# Fitting a minibinder to holo-[acyl-carrier-protein] synthase

Let us begin with a tryptophan, the only one in our target, holo-[acyl-carrier-protein] synthase from Koribacter versatilis. It belonged to a largely helical site rich in phenylalanines and arginines.

The target sequence: MILGTGIDIVEVPRIAQSIQRFGDRFLGRIYTPAEIRYCQSKANAVERFAARFAAKEAAMKAIGTGMRGGVTWHDFEVGREPGGRPTMVFHGKAAQVAQGLGGRRAHLSVSHTEQYAVASVILED

The starting binder, 66 residues long: SYSEAEEALDRAILAFLSGEDGEEEANELLDAVEEESEESGDDEEEEDMYDFARAFAELILEELNN

The two are predicted to dock like this:
């Protein structure tokens, strides 16, 4: 049974501008060390940061929390399966909320261009 | 603990990066920082957070005036 869904679109240049202006202060607030390490290993790092931001926002919508109730950006981590498929991993308060809804699996899909990143998250029992 | 200024900062970040103009969120952020910084002591980490929050609000407002 689908318990929740979320979709989000992000403007890549706004991510670029935030990184350019604030650097590690911005990155460290939004992304985990593993996410930063992965994105910075790629030539199109800014697009990948934007895709991960869109994924976190889509995940917040899927569990219905937004950025309230003790949920933080780091509670939503984009991981990867062997073979490179992106995954959504919940931590902390977000994990508690997802579990309380009966969630057992989260499905993540992302796509991006130089201008936009889009992500969709489905929470399933 | 998660302060009101931190919550306002995260709302402003969310609005801006989601493609909204973010003016209301930026102004709410400046108000929250002003109120909390008046109560702040000598904590350098709190002052660094307030500086970052102000600068993010300024980024949003600068984009409105492009």

Binder helix 1 laid I13, L14 and L17 against a hydrophobic patch including target F53 and W73, while helix 3 covered target F22 and F26. Binder E7, D10 and E62 paired with target arginines. Every structure and binding change here came from computation, and none was observed experimentally.

## Step 1: A15W

With A15W, predicted affinity was lower. The helix 1 alanine had only grazed target R14. Tryptophan found no lasting partner, and neighboring binder L14 lost its packing against target F53, suggesting that the bulk disturbed the fit.

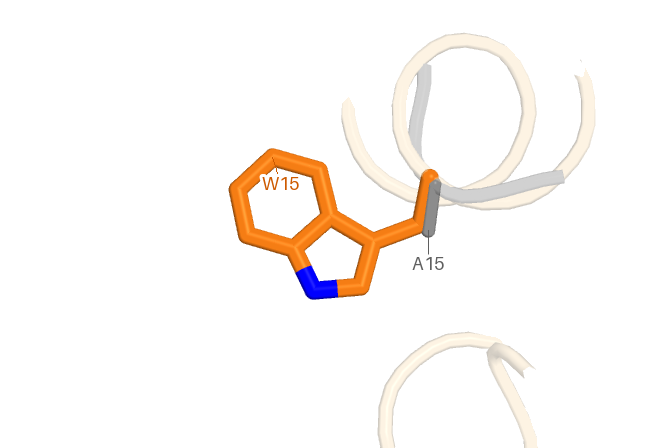
A15W is shown with the old side chain gray and the new one orange; target residues, blue in other close-ups, were too distant to draw. Only one of the repeated predictions is pictured each time, with dashes for its possible hydrogen bonds; a bond that most other predictions lack is treated as absent in the text.

## Step 2: R11N

R11N left predicted affinity about the same. Asparagine removed a helix 1 positive charge near target R68 but made no stable contact, so that repulsion apparently cost little. The starting design remained the current lead.

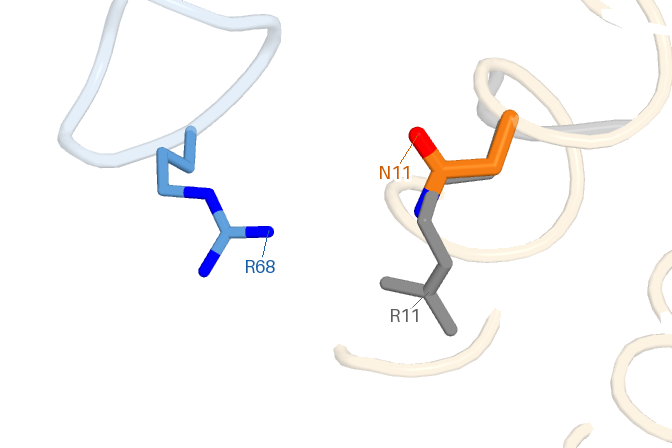
R11N is shown beside target R68.

## Step 3: Y2G/L17Y/E62Q

Y2G/L17Y/E62Q underperformed in silico. Tyrosine kept leucine's packing partners and added hydrogen bonds to target S18 and the R14 backbone. However, binder Q62 gave up the salt bridge to target R21, binder E7 lost its own to target R68, and G2 in the binder's opening loop held nothing. Any of the three substitutions could have been responsible.

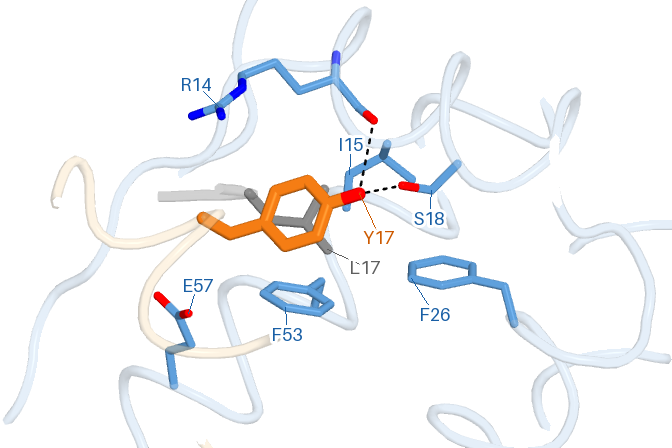
L17Y is shown among target R14, I15, S18, F26 and F53.

## Step 4: I13V/F16R/M49R

The modelled interface deteriorated sharply with I13V/F16R/M49R. On helix 1, the shorter valine no longer reached target I30, and binder R16 put a positive charge beside target R14, despite hydrogen bonding to target Q17. Binder position 49 stayed unengaged. Lost packing and repulsion were both plausible causes.

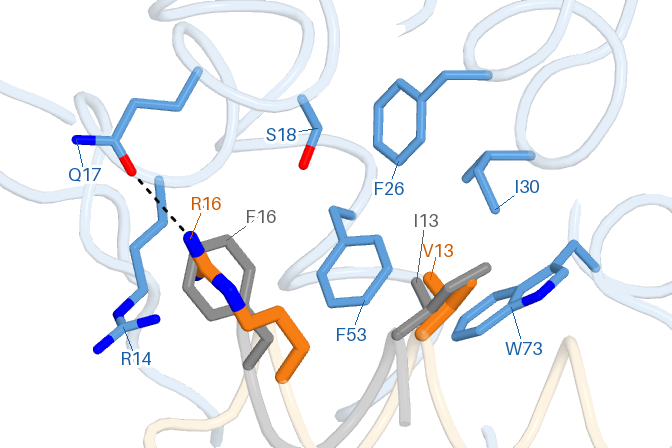
I13V/F16R is shown with target R14, Q17, I30, F53 and W73.

## Step 5: L17A

With L17A, predicted affinity was higher, and this became the current lead. Leucine had rested against target R14, I15, F26 and F53. Alanine kept F53, reached target V10 and formed a backbone-to-backbone hydrogen bond with target E11, although binder S18 lost its bond to target E57. Why would less side chain help? It probably let the end of helix 1 settle against the target's strand.

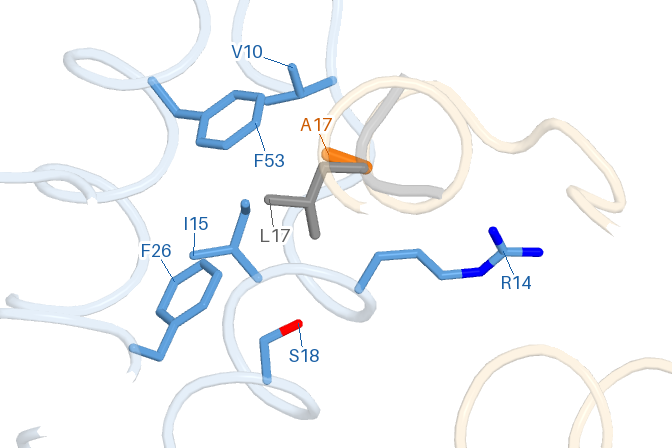
L17A is shown among target V10, R14, I15, F26 and F53.

## Step 6: E6W/F16R/A55L

E6W/F16R/A55L was computed to be strongly unfavorable. Tryptophan leaned on target R29, but leucine on helix 3 lost alanine's packing against target F22, and the backbone bond to target E11 disappeared. Arginine again faced target R14. F16R had now featured in two large setbacks, making it a suspect, though it was never tested alone.

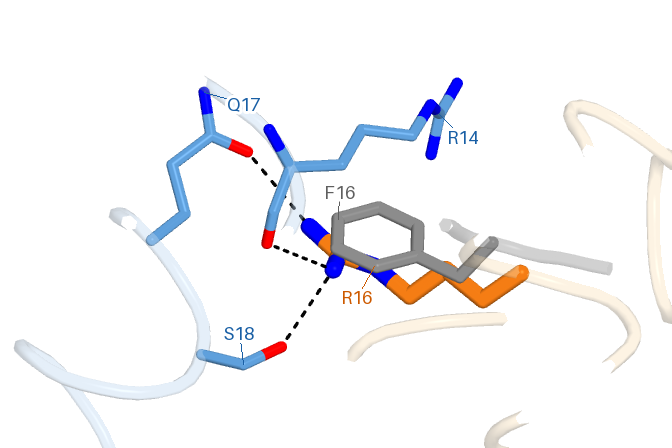
F16R is shown with target R14, Q17 and S18.

## Step 7: L59G

Predicted affinity was far lower after L59G. This helix 3 leucine had covered target F22, whereas glycine merely brushed target R21, and binder E63 lost its hydrogen bond to target Q17. Glycine likely both uncovered the aromatic ring and loosened the helix.

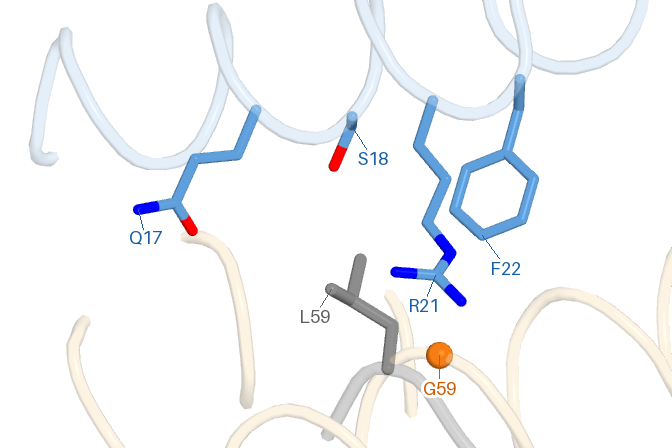
L59G is shown near target Q17, S18, R21 and F22.

## Step 8: E6D/D48E/F56Y

E6D/D48E/F56Y outperformed the current lead in silico and was carried forward alongside L17A. Binder D6 turned a glancing contact with target R29 into a salt bridge and a backbone hydrogen bond, while binder E48 gained a backbone hydrogen bond with target R25. On helix 3, tyrosine preserved the packing against target F22 and F26 and added a hydrogen bond to target S18. Each substitution added a polar contact, so the credit went to the set.

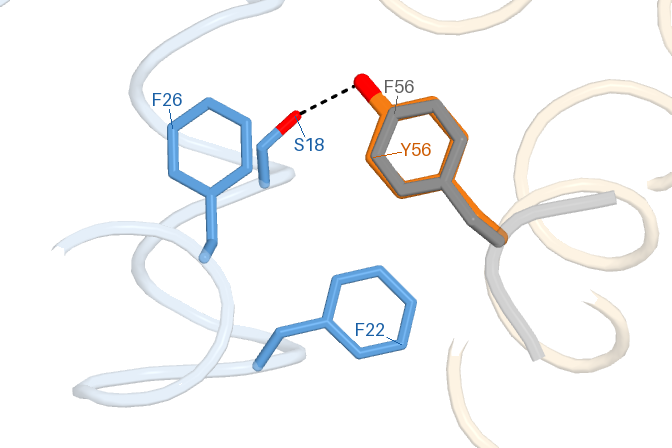
F56Y is shown with target S18, F22 and F26.

## Step 9: S18H

S18H was computed to be roughly neutral and was not kept. At the end of helix 1, serine had only skimmed target I9, E11 and E57. Histidine touched and hydrogen bonded to target D8, yet the added contacts brought no predicted gain.

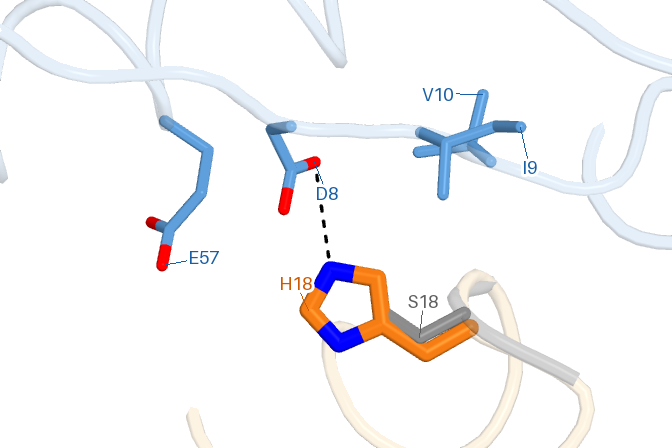
Binder S18H is shown near target D8, I9, V10 and E57.

## Step 10: S18H/S40A/L59F

S18H/S40A/L59F about matched the current lead in silico and did not replace it. Histidine again found target D8, and binder loop position 40 stayed out of the interface. Phenylalanine retained target F22 and extended to target Q17 and R21, apparently an adequate stand-in for leucine.

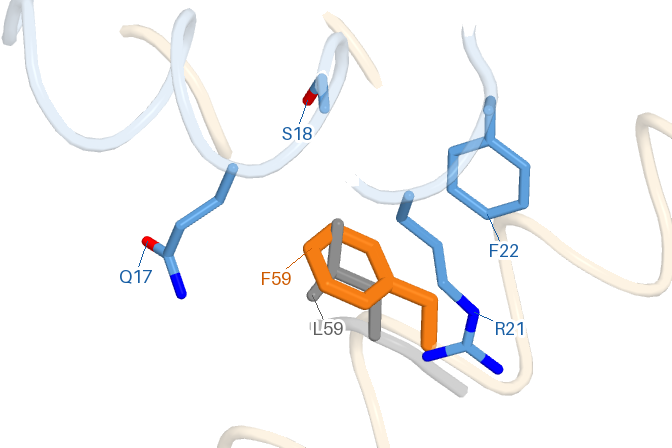
L59F is shown against target Q17, S18, R21 and F22.

## Step 11: E4K/L14I/L59F

Predicted affinity hardly moved with E4K/L14I/L59F, so the current lead stood. Binder position 4 had no stable partner with either charge. Isoleucine kept leucine's contacts with target F53, E57 and W73, and phenylalanine again covered target F22, consistent with tolerance for hydrophobic exchanges at both positions.

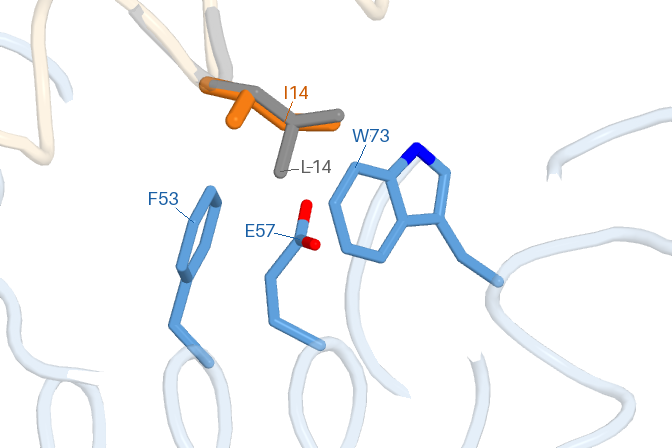
L14I is shown with target F53, E57 and W73.

## Step 12: M49S/F52Y/L59N

With M49S/F52Y/L59N, the modelled interface deteriorated. Helix 3 became more polar: serine hydrogen bonded to target R25, and asparagine to target Q17 and R21. Tyrosine, however, lost phenylalanine's contact with target F26, and target F22 now faced an amide in place of leucine. The new bonds may not have repaid the lost hydrophobic burial.

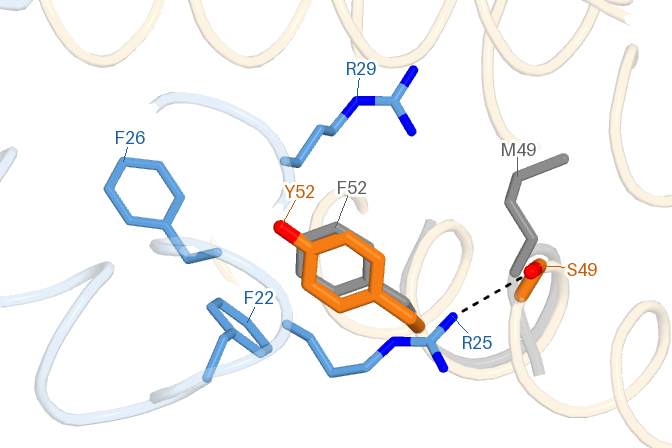
M49S/F52Y is shown with target F22, R25, F26 and R29.

## Step 13: Y2F/L14E/E63N

Y2F/L14E/E63N made little difference in silico and was not retained. Binder F2 met target G70 and T72, and binder N63 preserved the bond to target Q17. Glutamate lost leucine's contact with target F53 and sat near the like-charged target E57. You might have expected a penalty, and the contacts did not clearly explain its absence.

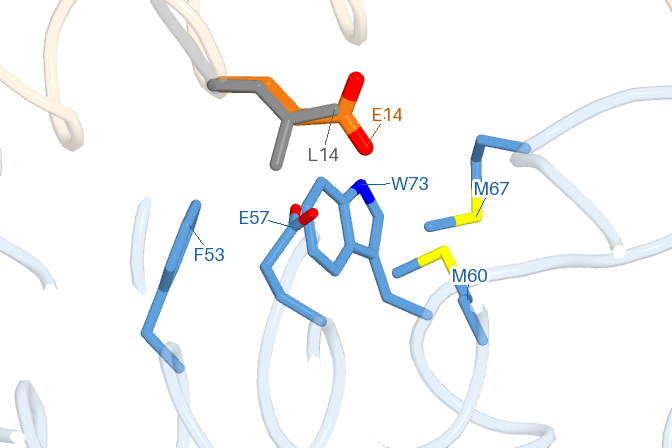
L14E is shown among target F53, E57, M60, M67 and W73.

## Step 14: D10Q

D10Q was computed to be unfavorable. The helix 1 aspartate had formed a salt bridge with target R29 and a hydrogen bond with our tryptophan, target W73. Longer, neutral glutamine lost both and rested on target M67, suggesting that a short carboxylate suited this spot.

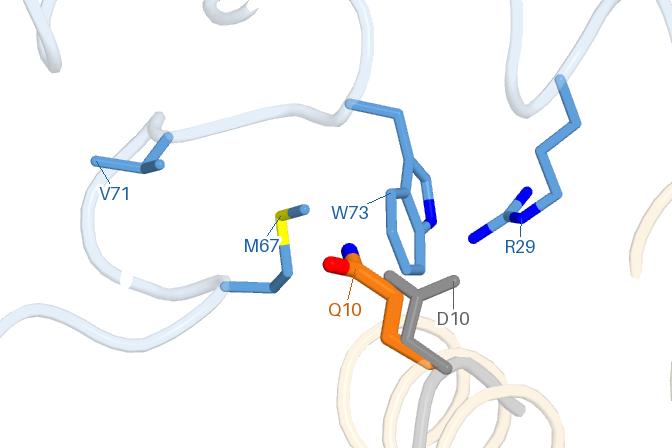
D10Q is shown with target R29, M67, V71 and W73.

## Step 15: Y2W/F16N/L59Q

Y2W/F16N/L59Q underperformed in silico by a wide margin. Tryptophan only skirted the target's R68 loop. Asparagine traded phenylalanine's packing against target R14 for a hydrogen bond, and glutamine set a polar side chain against target F22. Losing two hydrophobic side chains was a plausible cause, though their shares could not be separated.

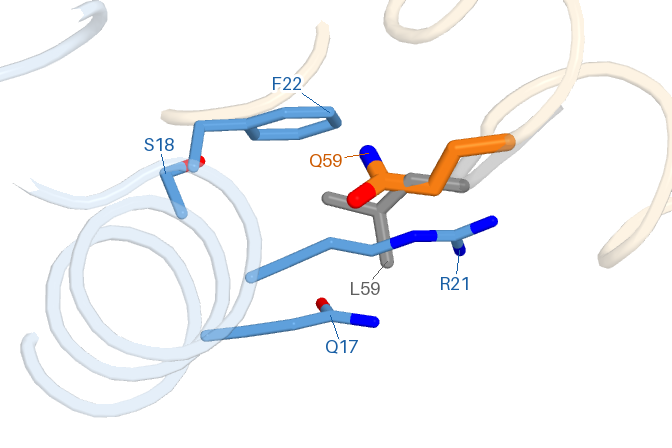
L59Q is shown near target Q17, S18, R21 and F22.

## Step 16: I13R

After I13R, predicted affinity was much lower. Isoleucine had nestled against target I30 and F53, a nonpolar setting probably ill-suited to a long, charged side chain. The variant could not be placed reliably on the target, so its contacts remained unknown.

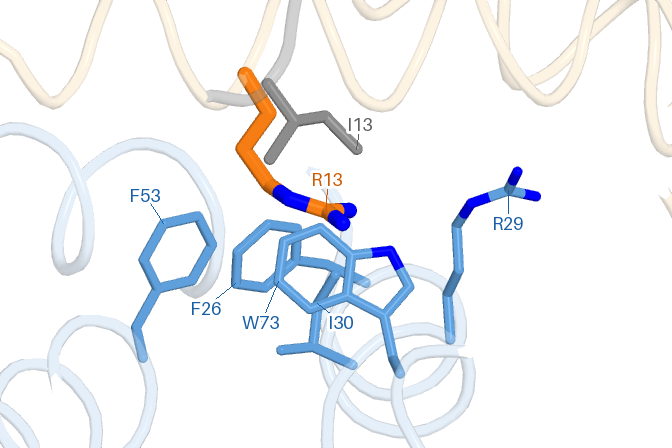
I13R is overlaid on the earlier design's pose, with target F26, R29, I30, F53 and W73.

## Step 17: S18N/A55G/L59F

With S18N/A55G/L59F, the modelled interface neither improved nor deteriorated appreciably, and the current lead stayed. Asparagine hydrogen bonded to target E57. Glycine largely gave up alanine's contact with target F22, while phenylalanine covered that ring and target Q17, perhaps compensating.

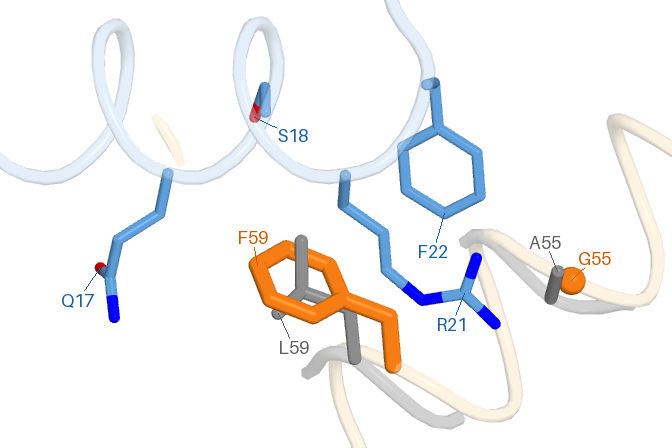
A55G/L59F is shown with target Q17, S18, R21 and F22.

## What this target wanted from a binder

The best design came from step 8, carried E6D/L17A/D48E/F56Y, and had higher predicted affinity than the start.

Its sequence: SYSEADEALDRAILAFASGEDGEEEANELLDAVEEESEESGDDEEEEEMYDFARAYAELILEELNN

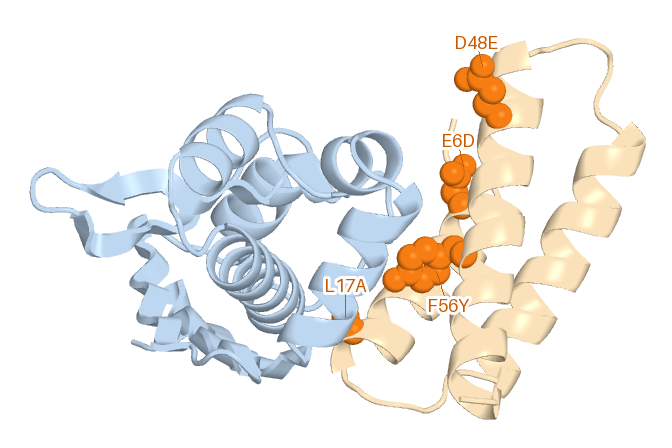
The final complex is shown with the target pale blue, the binder pale orange and the side chains changed from the start as orange spheres.

On binder helix 1, the predictions favored aspartate at 10 for target R29 and W73, a hydrophobic side chain at 13 for target I30 and F53, and a small residue at 17 beside the target's strand. Phenylalanine at 16, against target R14, also seemed preferred, though only combined substitutions tested it.

On helix 3, they favored leucine or phenylalanine at 59 over target F22, with aromatic rings at 52 and 56 covering target F22 and F26. Binder D6, E48 and Y56 were favored as a group, while positions 11, 14 and 18 appeared more forgiving.

The predictions argued against arginine at binder position 13, glycine at 59, glutamine at 10 and tryptophan at 15, and less directly against positive charge at 16 or amides at 59. Extra hydrogen bonds were no guarantee of a predicted gain, least of all when they came at the expense of hydrophobic packing.